Side-chain edits in a nanobody directed at an EfeO-type cupredoxin-like domain-containing protein

The target was an EfeO-type cupredoxin-like domain-containing protein, with the sequence: MTAAPATASPTVAVTDTPAPTETSAPVTETATPSPTNGGGQSVTIDLVAENVAFDTGTLTVPSGAEVTVSFDNRDSVPHNLAVYETVSADNPVFVGEIFSGPAQMTYTFTAPGEPGIYFFRCDVHPQQMTGDFIVE

The starting nanobody, numbered sequentially along its chain, was: QVQLVESGGGLVQAGGSLRLSCTASGRTDIIDEMAWFRQAPGKEREFLATVNLDTDKTYYMDSVKGRFTISRDKGKNTVYLQMDSLKPEDTAVYYCTAYAYSDGLQDYWGQGTQVTVSS

Structure prediction before any mutation:
Amino acid sequence: MTAAPATASPTVAVTDTPAPTETSAPVTETATPSPTNGGGQSVTIDLVAENVAFDTGTLTVPSGAEVTVSFDNRDSVPHNLAVYETVSADNPVFVGEIFSGPAQMTYTFTAPGEPGIYFFRCDVHPQQMTGDFIVE
Amino acid sequence: QVQLVESGGGLVQAGGSLRLSCTASGRTDIIDEMAWFRQAPGKEREFLATVNLDTDKTYYMDSVKGRFTISRDKGKNTVYLQMDSLKPEDTAVYYCTAYAYSDGLQDYWGQGTQVTVSS
Repeated sequence: MTAAPATASPTVAVTDTPAPTETSAPVTETATPSPTNGGGQSVTIDLVAENVAFDTGTLTVPSGAEVTVSFDNRDSVPHNLAVYETVSADNPVFVGEIFSGPAQMTYTFTAPGEPGIYFFRCDVHPQQMTGDFIVE
Repeated sequence: QVQLVESGGGLVQAGGSLRLSCTASGRTDIIDEMAWFRQAPGKEREFLATVNLDTDKTYYMDSVKGRFTISRDKGKNTVYLQMDSLKPEDTAVYYCTAYAYSDGLQDYWGQGTQVTVSS
């Protein structure tokens, strides 16, 4: 007999948010010297997940940049940010830790050196939560 | 609007198996996704696995991948968690959840079922 009210489940206090500091391994290893200016550009991105959606369909970073993503998961359902070379998701650039919200996580990784349009998604919700990861 | 009842918990020896069930009632037509969580004493609630009810696509956390299988009845109101190769660290209260997305995220939780794995 199902007697429990279900209008609102315990949608949790945010007191036990893990404070992840881990980075996924970068997949860059160019050994060829390049006539590039300086290097080590850094970019910070604010990304929000809410109602099983990212707040943007496009993320844009400089080629080879050190990317820091401040990811705010406002849902109780788990999300991550993962970046792949193509929509098939066969070749990861970065796969962030999956975590339930409401909580925040900081991801760090190196953007690809080759400019182009890459793909980002939530691995838990790959049909609903996708976008273009643009490397310039 | 949605009620969830878990069943199938109990005491089992390490290496054993259990199958948990979660039956949804009420406005089950609005449910887009169902998932399993667990909470061990003194620990945070842990997401385990989910299934999308429109596509049947599943996702598993690495801690249970290969040992746990989420599945569902084609009637879309019952979800199962088959748990194989159980370990003492799997001891927890297991919760079924359901999510509806169409008008903002609404989440529904069962009251939980206890699983105890003895060494």

All structures and effects described here were predicted by computation and judged at the binding interface; none was measured.

The starting design served as the first reference. Its CDR3 residue D107, hydrogen-bonded to target S76, was edited as D107→V. For this variant, the predicted strength of binding shrank sharply. No reliable binding arrangement emerged. Valine cannot form that side-chain bond, which this design may have depended on.

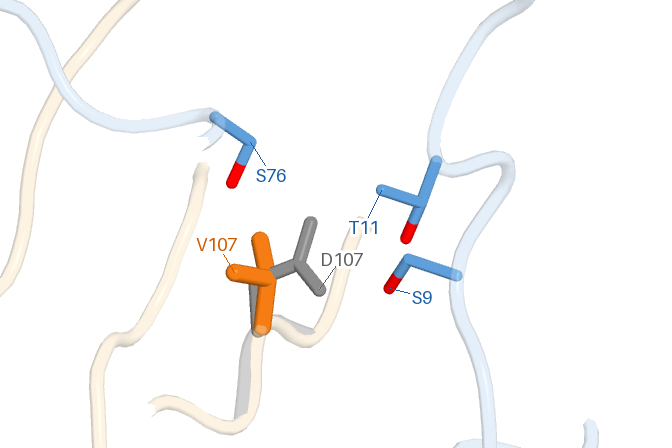
D107→V near target S9, T11 and S76, with the old side chain in gray, the new one in orange and target residues in blue. Throughout, dashed lines are the polar contacts of just the one model drawn; the text follows the consensus of the predictions, so the two can differ.

Y99→R and Y101→R replaced two CDR3 tyrosines that rested against target V77 and V52, respectively. With these edits, modelled affinity fell steeply. The binder could no longer be placed with confidence. Charged side chains are probably poor partners for two valines, although neither edit was tested alone.

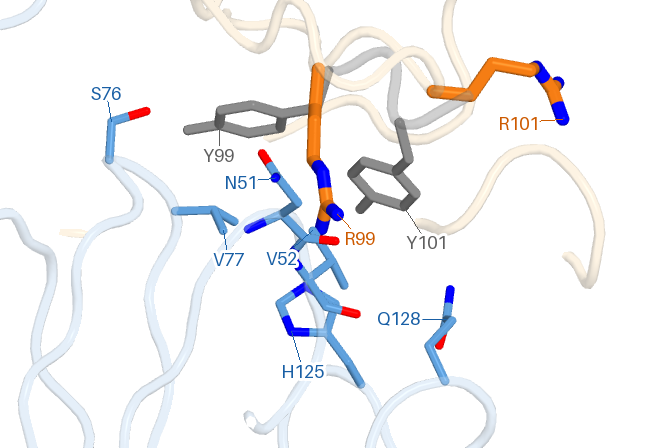
Y99→R and Y101→R with target V52, S76, V77 and H125.

T50→M altered a CDR2 residue that grazed target V124, and G104→E a CDR3 residue that grazed target N51. Predicted affinity went down. M50 reached target V77, while E104 remained marginal to N51. The binder moved, and its T55 lost contact with target Q127, perhaps because the longer side chains needed room.

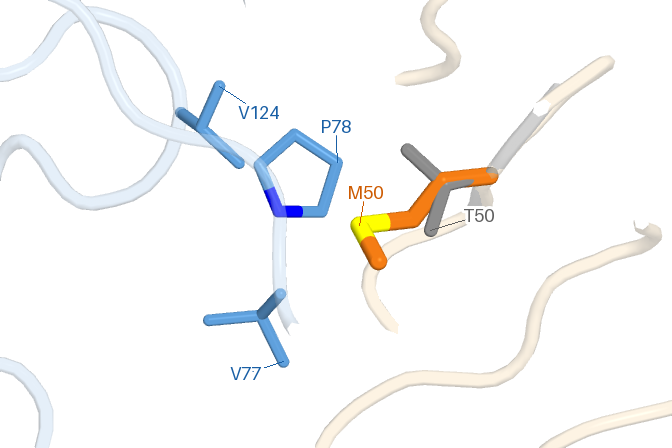
T50→M with target V77, P78 and V124.

L105→R and Q106→Y were paired in CDR3. L105 lay against target D75 and hydrogen-bonded through its backbone to target N51, whereas Q106 had no consistent partner. In the model, binding was impaired. R105 instead leaned on target R74 and bonded to its backbone, Y106 found no partner, and the repositioned binder lost the contact between its T55 and target Q127. The new bond apparently did not repay what was surrendered.

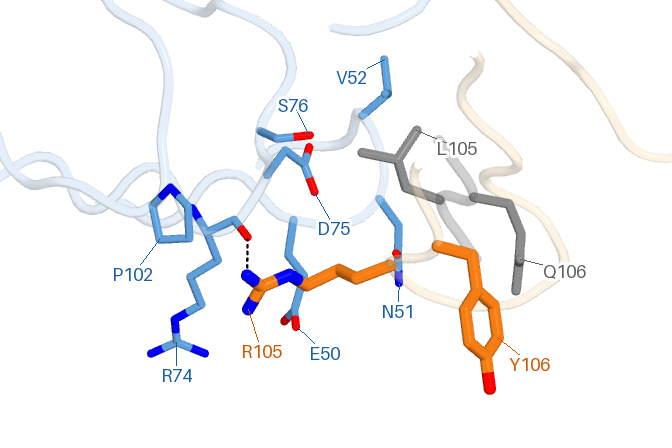
L105→R and Q106→Y near target N51, R74 and D75.

Y59→L replaced the CDR2 tyrosine covering target I98, D123 and V124. Against the reference, the computed outcome was a large loss. Leucine retained I98 and V124 but not D123. As the binder moved, its L105 settled against target N51 and its T55 left target Q127. The smaller side chain may have been unable to hold this patch unaided.

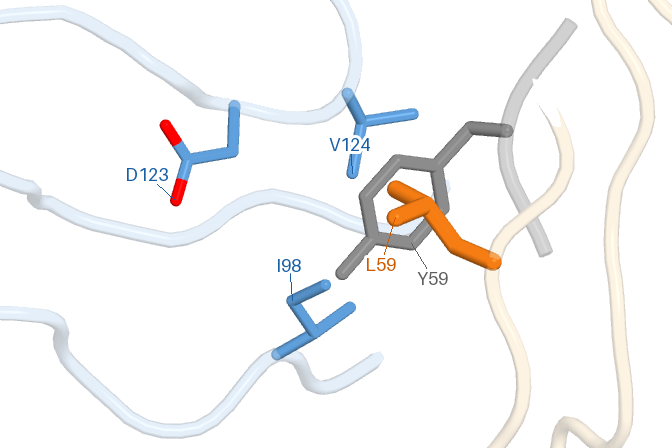
Y59→L with target I98, D123 and V124.

The next variant combined Y59→L with K57→W, at a CDR2 lysine that only brushed target Q127. These edits were expected to strengthen binding, and the variant became the reference. In an adjusted orientation, W57 lay against target P126 and hydrogen-bonded to the backbone of target D123, while L59 reached all of the tyrosine's former partners. Since Y59→L alone had been harmful, the tryptophan evidently made the difference, plausibly by offering both a broad ring for proline and an NH donor.

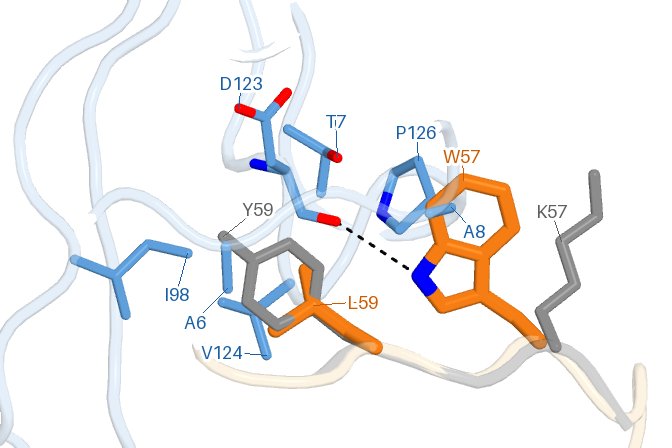
K57→W and Y59→L with target I98, D123, V124 and P126.

E33→Y replaced the CDR1 glutamate bonded to target H125, and W57→N replaced the tryptophan engaging target D123 and P126. The predicted strength of binding dropped greatly. The model gave no dependable placement of the binder. Two likely anchors had been changed together, so their shares of the loss could not be separated.

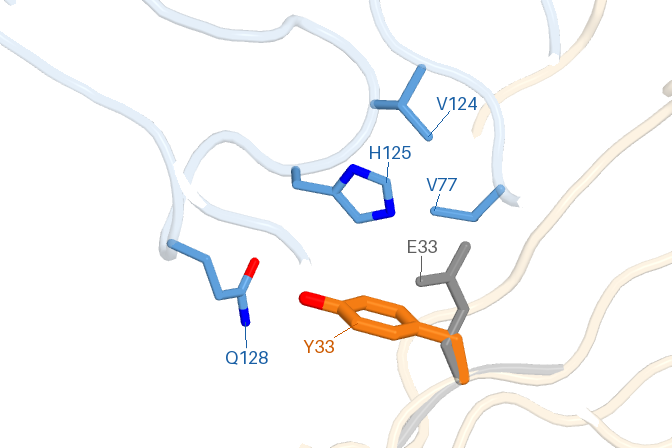
E33→Y with target V77, V124, H125 and Q128.

L59→R changed the leucine on target I98, D123 and V124, and Y99→F removed the hydroxyl from the ring on target V77. Modelled affinity fell. R59 kept those partners and bonded to the D123 backbone, but came close to target R121, while F99 touched target S76 and V77. Elsewhere in the displaced binder, W57 lost its hydrogen bond, framework M61 left target I98, and framework F37 moved from target P78 to S100. Repulsion between the arginines may have contributed.

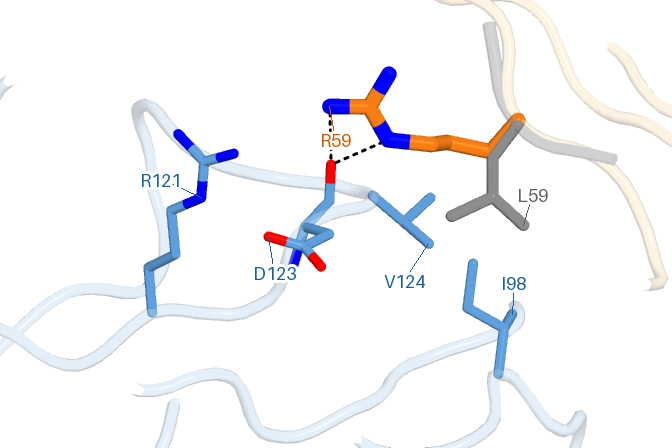
L59→R with target I98, R121, D123 and V124.

Q106→K introduced a positive charge at a CDR3 position with no regular target partner. Predicted affinity stayed about the same, and the reference was retained. Lysine made no lasting contact either, suggesting that this side chain lay outside the interface.

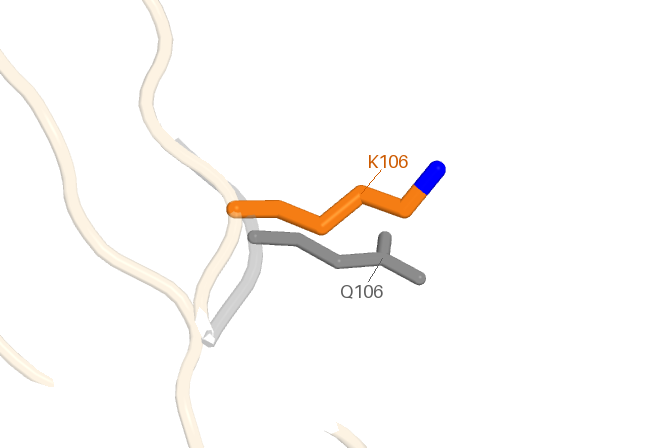
Q106→K, with no target residue near enough to be drawn.

D107→V was then tried in the reference carrying W57 and L59, where the aspartate still bonded to target S76. Computed binding was improved, and the edit was carried forward. The binder shifted, leaving V107 in light contact with target S76 and V77. These contacts hardly explain the reversal from the first variant. Possibly W57 now secured the complex well enough to make the aspartate's bond dispensable.

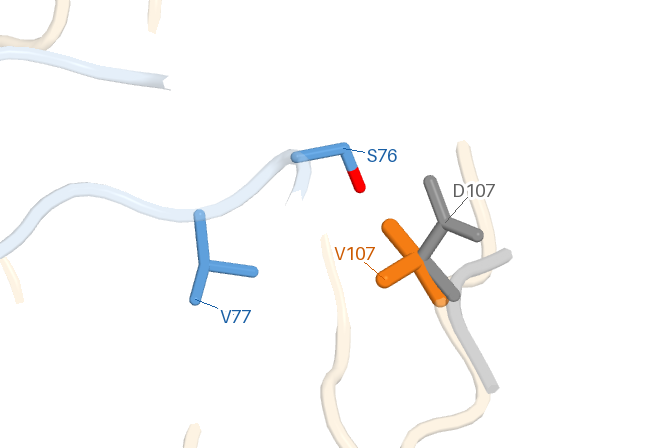
D107→V with target S76 and V77.

T55→K and L59→I were made together in CDR2, where T55 had met target Q127 and L59 spanned target I98, D123 and V124. The predicted outcome, relative to the reference, was a heavy loss. K55 had no stable partner and I59 missed I98. Binder W57 gained contact with Q127 but lost its bond to D123, and a new bond from binder Y101 to target H125 did not compensate. Either the added charge or the altered branching could have disturbed the loop.

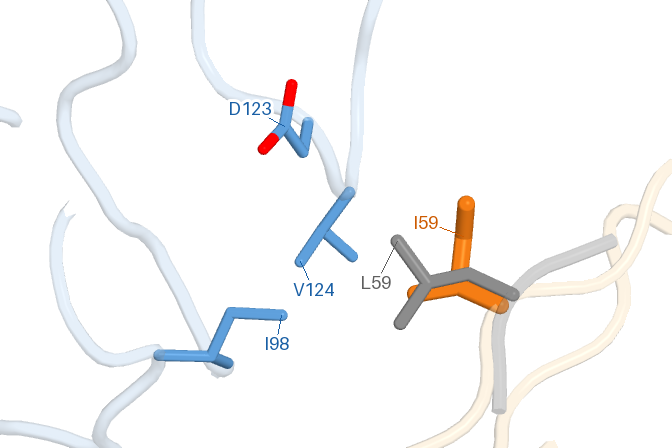
L59→I with target I98, D123 and V124.

T50→V edited the CDR2 threonine at the edge of target V124, and Y99→S edited the CDR3 tyrosine resting on target V77. The pair was expected to strengthen binding, and both edits entered the reference. V50 still only skimmed V124, and S99 touched V77 lightly. The contacts offered no clear explanation, and neither edit could be credited separately.

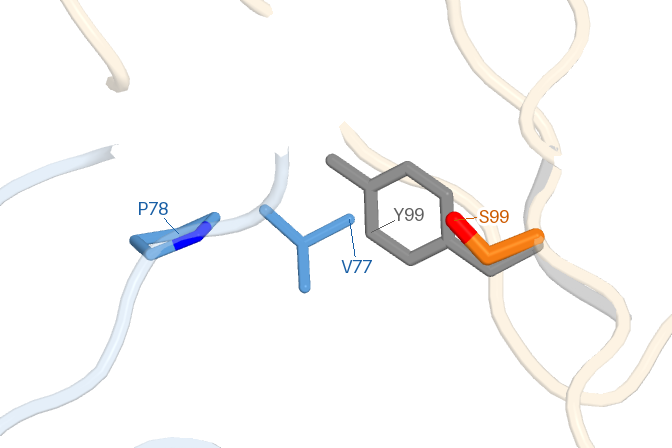
Y99→S with target V77 and P78.

V107→P replaced the CDR3 valine that lightly touched target S76 and V77. Predicted binding strength shrank considerably. P107 sat against S76, and binder F37 and Y101 gained contacts with target P78 and H125, respectively, but the backbone bond from binder L105 to target N51 disappeared. Proline restricts backbone geometry and probably distorted this stretch of the loop.

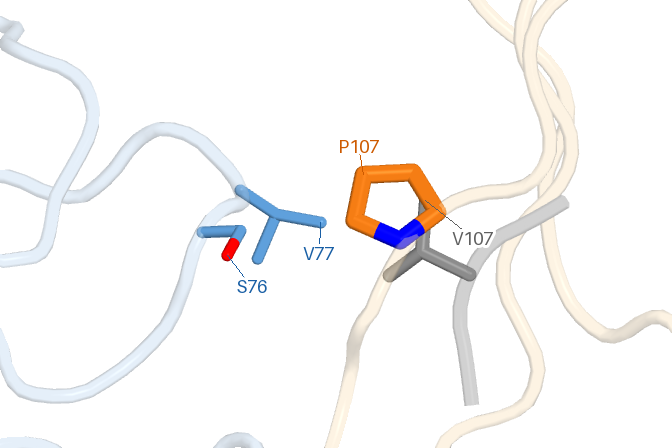
V107→P with target S76 and V77.

E33→G removed the side chain bonded to target H125, while L59→R again replaced the leucine on target I98, D123 and V124. Modelled affinity fell markedly. G33 made no lasting contact, and R59 kept only I98 while approaching target R121. In the reoriented binder, W57 lost its bond and M61 left I98, although F37, V50 and Y101 gained contacts with target S100, V124 and H125, respectively. Charge repulsion was again plausible, perhaps compounded by the missing glutamate.

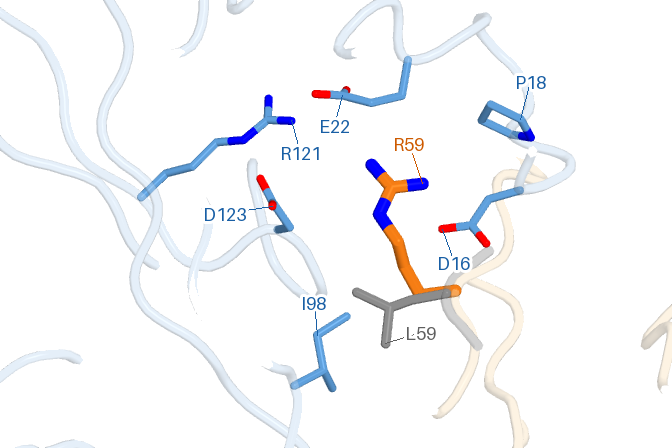
L59→R with target I98, R121 and D123 among the residues drawn.

W57→I replaced only the tryptophan that covered target P126 and bonded to the target D123 backbone. Predicted affinity went down. I57 engaged nothing consistently, and the binder moved. Its F37 and V50 gained target S100 and V124, but M61 left target I98, L105 lost its bond to target N51, and D62 approached the like-charged target E97. Hydrophobicity alone thus seemed insufficient without the ring and its donor.

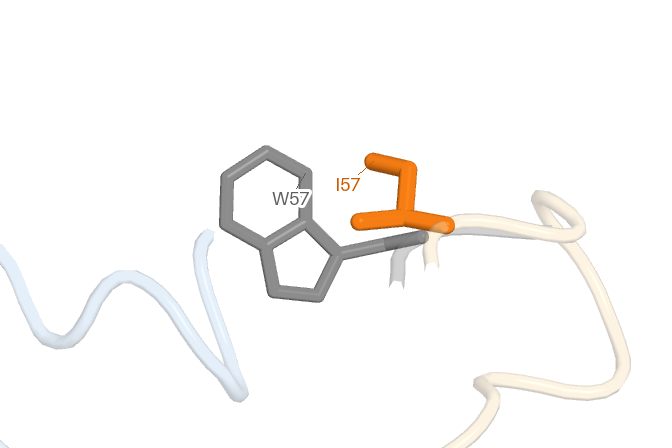
W57→I, with no target residue near enough to be drawn.

The best design overall carried T50→V, K57→W, Y59→L, Y99→S and D107→V. It had a confidently modelled interface and was predicted to bind far better than the starting nanobody. Its sequence was: QVQLVESGGGLVQAGGSLRLSCTASGRTDIIDEMAWFRQAPGKEREFLAVVNLDTDWTLYMDSVKGRFTISRDKGKNTVYLQMDSLKPEDTAVYYCTASAYSDGLQVYWGQGTQVTVSS

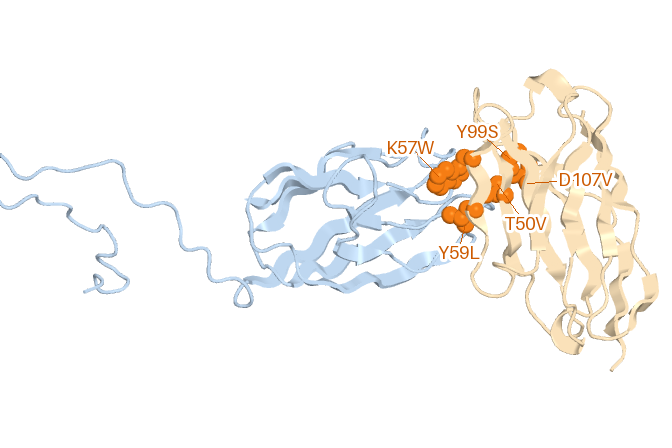
The whole final complex, with the target in pale blue, the binder in pale orange and side chains differing from the start as orange spheres.

The predictions favored a binder that gripped the target's loops at several points. The clearest preference was for tryptophan at binder position 57, against target P126 and the D123 backbone. Beside it, leucine at 59 suited target I98, D123 and V124, but was supported only in combination with W57. Binder E33 supplied a hydrogen-bond partner for target H125, and the largely nonpolar framework residues F47 and M61 met target I98, with F47 also covering P78. In CDR3, aromatic Y101 lay against target V52 and Q128, while L105 touched target D75 and V77 and bonded through its backbone to N51. Valine at 50 and serine at 99 were favored as a pair, and valine at 107 only after the edits at 57 and 59.

The predictions argued against proline at 107 and against replacing W57. With less certainty, because these edits came in pairs, they also disfavored removing E33, placing arginine at 59 near target R121, and introducing positive charge at binder positions 55, 99, 101 or 105.